# A nanobody against a Clostridiales N-acetyltransferase

A glycine sits in one strand of this site, a gap in the side chains between an isoleucine and a valine. Around it lie several glutamates and a loop rich in asparagine and serine. The target is an N-acetyltransferase from a Clostridiales bacterium, possibly one domain of it. All structures and binding outcomes here come from computation rather than measurement.

Target sequence: MDEVSIEFKGNKSVAFVGDSEIGVCEFNVLDGKWIIVHTEVNSNYRGSGIAKKLLDRVVAEARNKNIKIIPKCEYAIKVMVGKNEYSDVIE

Starting nanobody: EVQLVESGGGLVQAGDSLRLSCTASGRTSNLDTMAWFRQAPGKEREFVSVIDTRDGSTDYADSVRGRFSISADSAKNTVYLQMNSLKPEDTAVYYCAVSSFSKSYVRSRRGSSVHWGQGTQVTVSS

Co-folded model of the target and the binder:
């Protein structure tokens, strides 16, 4: 069964199916802020909301740590910029 | 579980050719990116080549471009590396890798988020 799990792993959130990584949302740390630089989901799993879950997992960690996010990858910009949902966490 | 078995390594003279192969088995259905890396003694593992098995597109390290050619046989879950005009500097253990991530991610993260083979030795004498 292709159950997807999402884990936070240091500088990224990762989606797994079994022992295989099939999605990622990755950030770099700069001056105490998180710069989201890459979001990717394997094409077999696109359209199922995994990219949003990966992003929101990073956002949840940033909120818990009172860290501001700068979205730099195309997906993160599209989802976060100008949206009330993320206004508390965007730099 | 994913297993990778490389073969085709050996000892050759400069100017010779070798063809490496790597067959993946187990849970391979989402592993559309196949790559080769190599590690010479005392050096870090470095990218050699990558193929996206869905569209056949490839990329190569500058040091091997024009001499090495990567290809895949999806029906056999096998990736190949044709190595021509071998030089002593090509001496290394060659590792197969497979991933569900894009060619650019696999290359830029030096093979993080991949399944690795156990490696095959290529030795090029002068």
């Amino acid at each position: 069964m292709d159950e997807v799990s999402i884990e936070f792993k240091g500088n990224k959130s990762v989606a797994f199916v079994g022992d295989s990584e099939i999605g990622v949302c990755e950030f770099n740390v700069l001056d105490g802020k998180w710069i989201i630089v890459h979001t990717e989901v394997n094409s077999n799993y696109r359209g199922s909301g995994i990219a949003k879950k990966l992003l929101d997992r990073v956002v949840a960690e940033a909120r818990n740590k009172n860290i501001k996010i700068i979205p730099k990858c195309e997906y993160a910009i599209k989802v976060m910029v100008g949206k009330n949902e993320y206004s508390d966490v965007i730099e | 579980e994913v297993q990778l078995v490389e073969s085709g390594g050996g000892l050759v003279q400069a100017g010779d050719s070798l063809r490496l192969s790597c067959t993946a088995s187990g849970r391979t259905s989402n592993l559309d990116t196949m790559a080769w890396f190599r590690q010479a003694p005392g050096k870090e593992r470095e990218f050699v080549s990558v193929i996206d098995t869905r569209d056949g597109s490839t990329d190569y390290a500058d040091s091997v471009r024009g001499r090495f050619s990567i290809s895949a046989d999806s029906a056999k879950n096998t990736v190949y590396l044709q190595m021509n005009s071998l030089k002593p500097e090509d001496t290394a253990v060659y590792y197969c890798a497979v991933s569900s991530f894009s060619k650019s991610y696999v290359r830029s993260r030096r093979g993080s988020s991949v399944h690795w083979g156990q490696g095959t030795q290529v030795t090029v004498s002068s």

Numbering is sequential along each chain, not by an antibody scheme. The nanobody's CDR3 lies across the target's strands, around that glycine, G23, while CDR1 and CDR2 meet the target's N42–Y45 loop. Each step places replacements in the incumbent, the best nanobody so far.

## N30W

N30, in CDR1, hydrogen-bonds to the target's N44 and Y45, leans on Y45, and bonds through its backbone to N42. Looking at N30W, the predicted binding verdict is favorable, and it becomes the incumbent. The tryptophan keeps the backbone bond and spreads over V17, S20, N44 and Y45. The surface it buries probably outweighs the lost side-chain bonds.

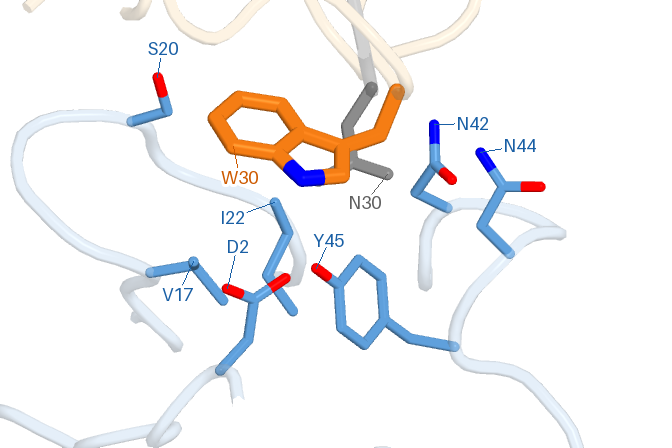
N30W near target V17, S20, N44 and Y45, with the old side chain gray, the new one orange and target residues blue. Throughout, dashed lines are the polar contacts of just the one model drawn; the discussion ignores those that don't recur across predictions.

## F101M/S102Q

In CDR3, F101 covers the target's E21–V24 stretch and E40, while S102 holds E40 by both backbone and side chain. The double mutant is classified as strongly affinity-reducing in the prediction. No reliable complex emerges, so neither replacement can be blamed individually.

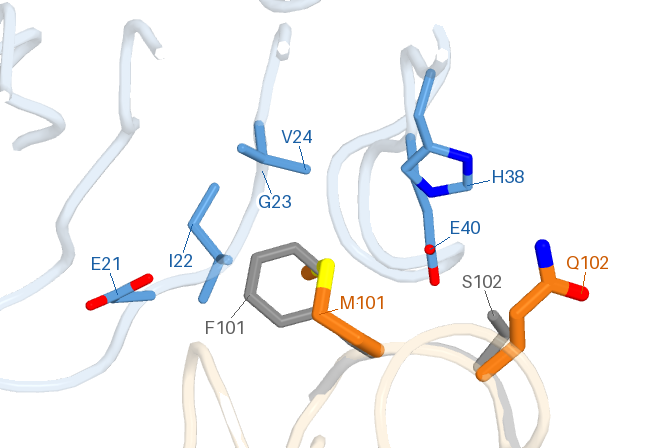
F101M/S102Q beside target E21–V24, H38 and E40.

## F101Q

Here only the ring over the target's G23 is replaced. Taken alone, F101Q may well bind far less tightly than the incumbent, and its placement is uncertain. A glycine leaves the strand's backbone exposed, and a polar amide is probably a poor cover for it.

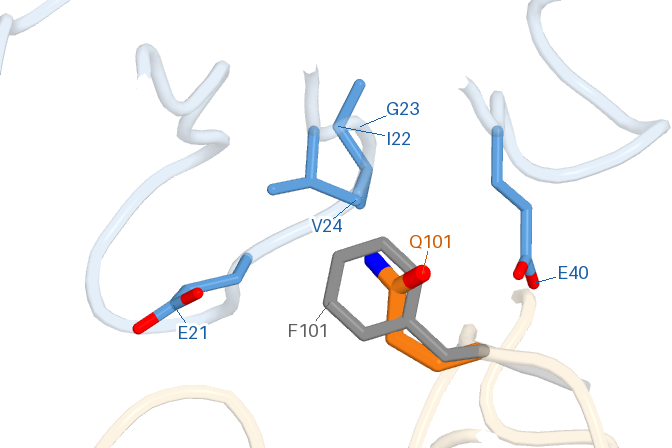
F101Q overlaid on the earlier pose, by target E21–V24 and E40.

## F101L/S112D

The same phenylalanine becomes leucine, and CDR3's S112, which has no steady partner, becomes aspartate. Predicted affinity following F101L/S112D turns out higher, and both are carried forward. L101 keeps the ring's contacts except V24, and D112 forms a salt bridge with the target's K12. The binder's Y105 also gains a bond to K12, while its S100 loses one to the E21 backbone. A retained hydrophobic cover and a new charge pair are plausible reasons, but the credit cannot be divided.

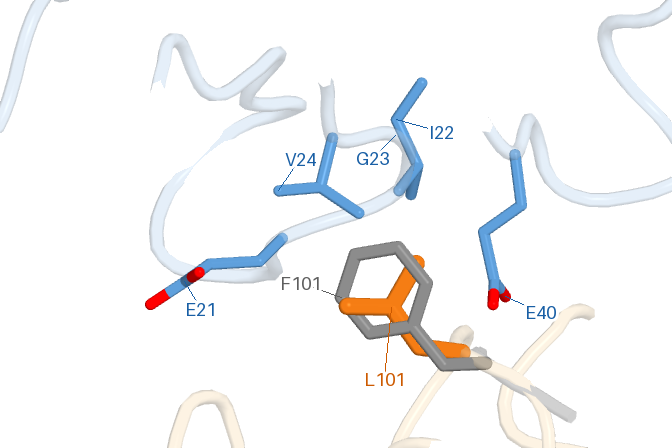
F101L against target E21–V24 and E40.

## S113Y

S113, in CDR3, rests against the target's E21 and hydrogen-bonds to it. For S113Y the computed verdict is strongly unfavorable, with no dependable docking. The ring may be too bulky where a small hydroxyl fits.

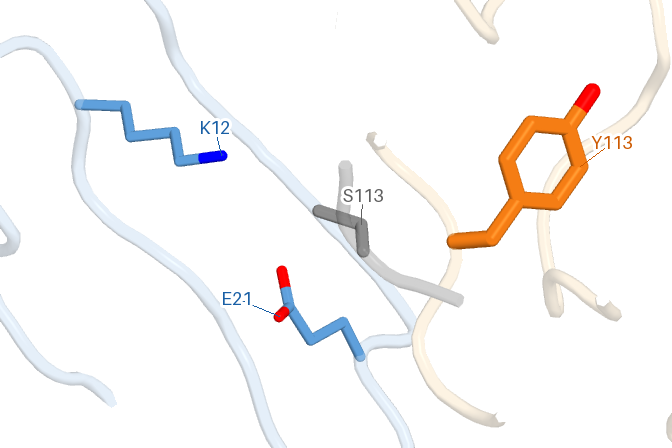
S113Y overlaid on the earlier pose, near target K12 and E21.

## S102Q/R109Y

S102 grips the target's E40, and R109, further along CDR3, forms a salt bridge with E26. This pair is classed as sharply reducing predicted affinity, and the model finds no convincing arrangement. Two glutamates have their partners changed at once, and either change could be responsible.

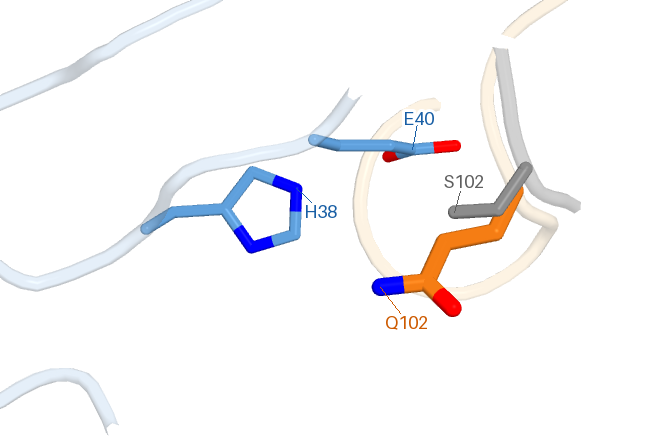
S102Q beside target H38 and E40.

## W30Q

In the incumbent, W30 lies against the target's D2, V17 and Y45, with its backbone bonded to N42. On its own, W30Q is expected to bind less tightly. Glutamine keeps N42 and Y45 and bonds to S20, and the binder's S29 gains a backbone bond to N44, but D2 and V17 are lost. As with asparagine, an amide's hydrogen bonds seem worth less here than a broad ring.

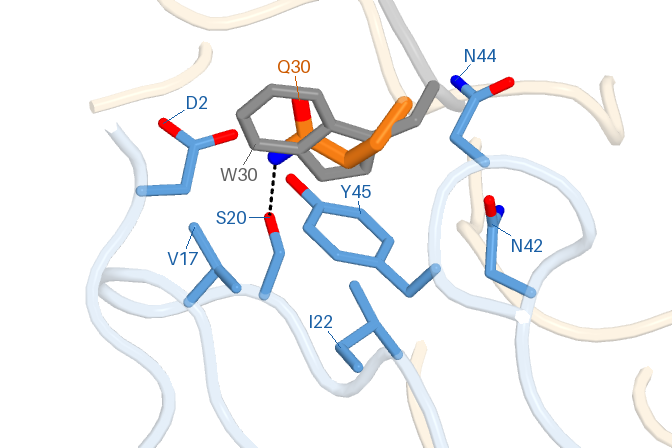
W30Q among target D2, V17, S20, N42 and Y45.

## S102D

This step changes only the serine bonded to the target's E40. Modelled affinity following S102D turns out much lower, and no trustworthy pose remains. Aspartate puts a negative charge where a hydroxyl donates to a carboxylate, so repulsion is the likely cause.

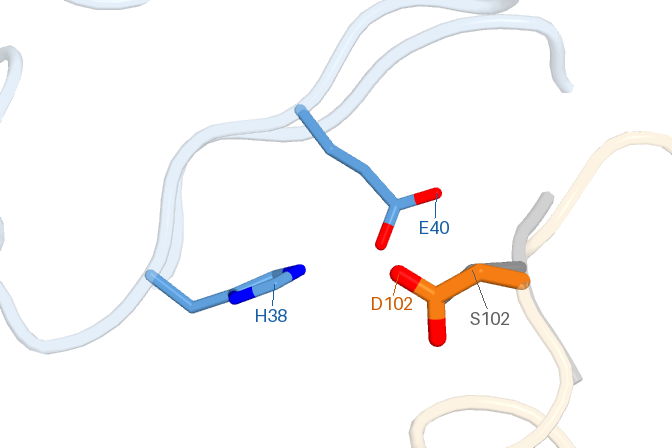
S102D overlaid on the earlier pose, near target H38 and E40.

## R54N/S102G

R54, in CDR2, hydrogen-bonds to the target's S43 and N44, and S102 bonds to E40. Looking at R54N/S102G, the predicted verdict is heavily unfavorable, and the binding mode is unresolved. Asparagine has less reach and glycine has no hydroxyl, but their costs cannot be separated.

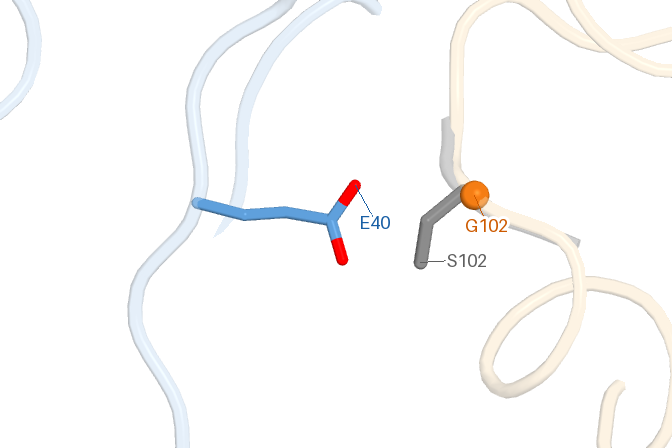
S102G overlaid on the earlier pose, next to target E40.

## Y105R

Y105, in CDR3, lays its ring on the target's V24 and H38 and hydrogen-bonds to K12 and E26. The prediction classifies Y105R as strongly affinity-reducing and cannot place it reliably. Arginine might suit E26, but it gives up the ring and probably brings positive charge close to K12.

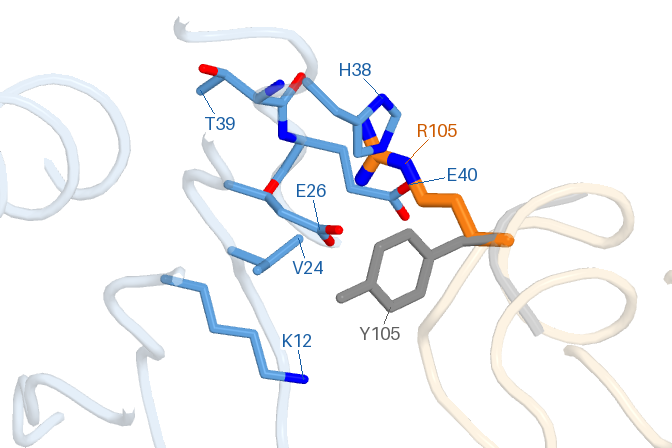
Y105R overlaid on the earlier pose, among target K12, V24, E26 and H38.

## S113R

The serine bonded to the target's E21 now becomes arginine. By itself, S113R may well bind far more weakly than the incumbent. R113 touches F16 and E21 without forming a salt bridge. The binder's S29 and D32 gain bonds to N44 and N42, but its H115 loses the bond to S20, and D112 ends up near the like-charged E21. As with tyrosine, bulk seems to be the trouble.

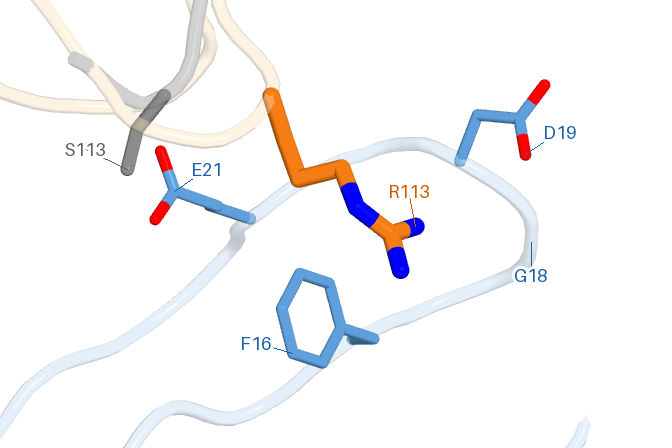
S113R near target F16, D19 and E21, with the old binder overlaid on the new pose.

## R109L

This replacement changes only the arginine paired with the target's E26. Computed affinity following R109L turns out much lower. Leucine finds no lasting contact. New links elsewhere, from the binder's W30 to Y45, D32 to N42 and D112 to K9, apparently cannot make up for the lost E26 salt bridge.

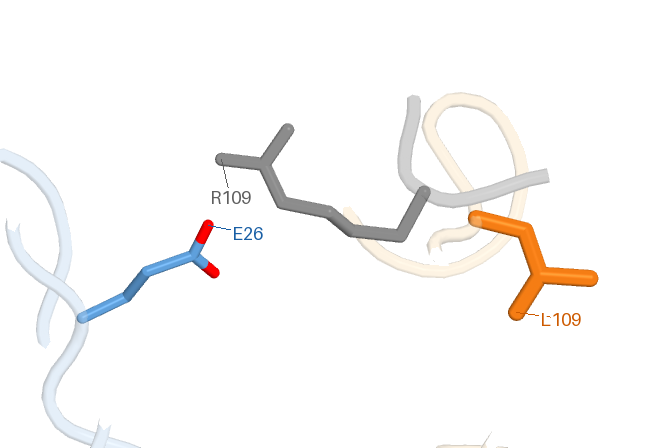
R109L opposite target E26.

## Y105K

Lysine replaces the tyrosine that spans the target's K12, V24, E26 and H38. The modelled verdict on Y105K is strongly unfavorable, with no settled pose. As with arginine, a flexible cation seems unable to stand in for a flat ring whose hydroxyl can both donate and accept hydrogen bonds.

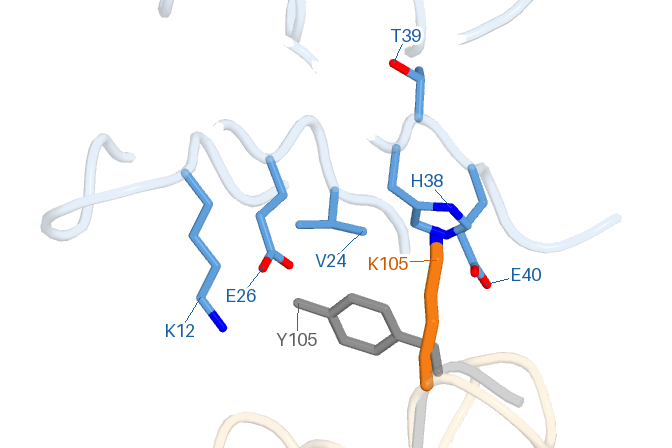
Y105K overlaid on the earlier pose, among target K12, V24, E26 and H38.

## Y105L/D112Y

Both residues engage the target's K12, Y105 by a hydrogen bond and D112 by a salt bridge. The double mutant is classified as greatly reducing predicted affinity, and its docking is unreliable. Leucine lacks the hydroxyl and tyrosine lacks the charge, though either change alone might explain the drop.

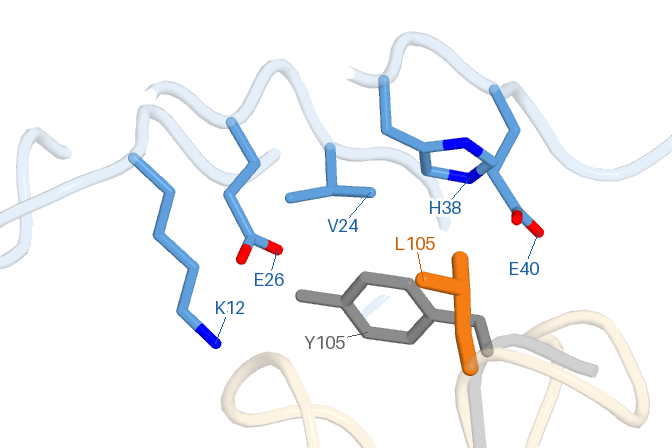
Y105L overlaid on the earlier pose, near target K12, V24, E26 and H38.

## Y105T

Threonine puts a hydroxyl on a much shorter side chain than the tyrosine covering the target's V24 and H38. Taken alone, Y105T is expected to bind far less tightly. T105 bonds to H38 and E40 rather than K12 and E26, and the binder's L101 slips off G23. A hydroxyl seems insufficient without the ring's reach and surface.

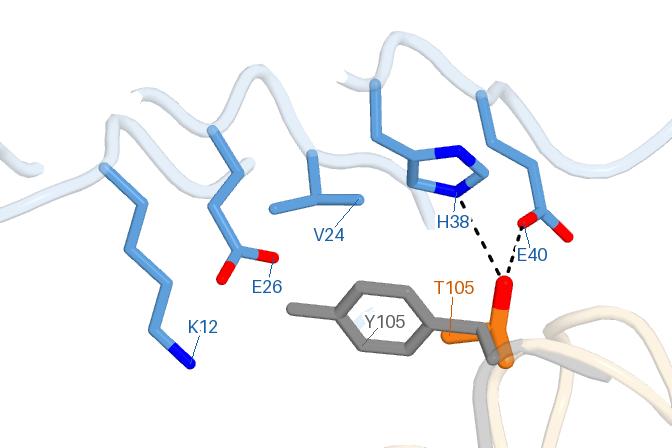
Y105T among target K12, V24, E26, H38 and E40.

## L101R

L101 covers the target's E21, I22, G23 and E40. Predicted affinity following L101R turns out far lower, and no credible complex forms. Despite the flanking glutamates, this spot appears to want a nonpolar side chain, which also fits the glutamine result.

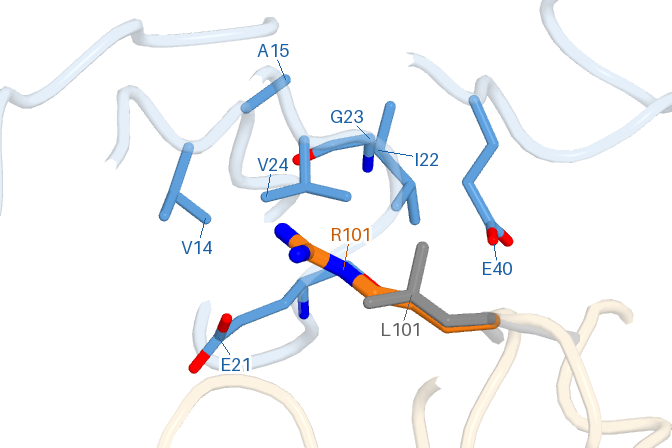
L101R overlaid on the earlier pose, by target E21–V24 and E40.

## S100G

S100, in CDR3, presses against the target's I22 and N42 and bonds to N42 through its backbone. Looking at S100G, the predicted verdict is strongly favorable, and the replacement is kept. Glycine retains only the backbone bond. In CDR1, S29 gains a backbone bond to N44, D32 bonds to N42 and the S43 backbone, and W30 leaves Y45. Removing the side chain may let the loops settle closer. Some of these bonds also appear in poorer variants, so they do not fully explain the gain.

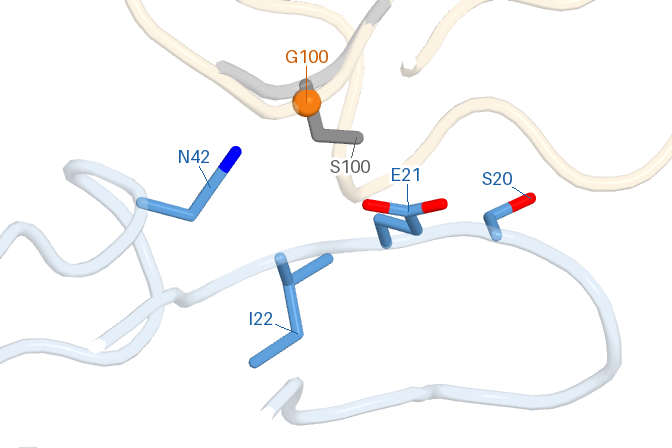
S100G beside target S20, E21, I22 and N42.

## What this target wants

The best design carries N30W/S100G/F101L/S112D. It is predicted to bind far better than the start, with a confidently modelled interface.

Final nanobody: EVQLVESGGGLVQAGDSLRLSCTASGRTSWLDTMAWFRQAPGKEREFVSVIDTRDGSTDYADSVRGRFSISADSAKNTVYLQMNSLKPEDTAVYYCAVSGLSKSYVRSRRGDSVHWGQGTQVTVSS

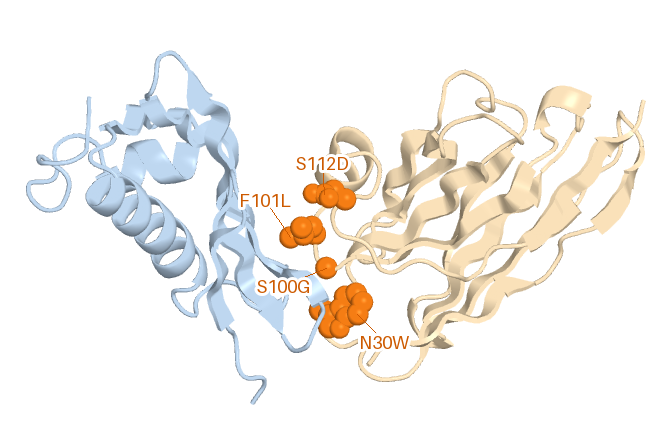
The final complex, with the target pale blue, the binder pale orange and side chains that differ from the start as orange spheres.

The predictions favor a CDR3 fitted closely to the target's strands. Binder position 101 wants a hydrophobic cover over G23, with leucine or phenylalanine both serving, and position 100 does better as glycine than serine. Tyrosine at 105 supplies a ring for V24 and H38 and a hydroxyl between K12 and E26. Arginine at 109 pairs with E26, and aspartate at 112 with K12, although that aspartate's benefit is never isolated. Serine suits 102, facing E40, and 113, against E21.

In CDR1, the predictions favor tryptophan over an amide at 30. Its partners shift between models, ending with the target's S20 and I22, while its backbone bond to N42 persists. The binder's S29, D32 and R54 hold the N42–N44 stretch, and its R27 pairs with D2.

The predictions argue against polar or charged side chains at 101, an acid at 102, bulk at 113, and giving up the tyrosine at 105 or the charge at 109. Acidic as this site is, every added arginine or lysine lowers predicted binding, so fit appears to matter more than simply opposing the target's charge.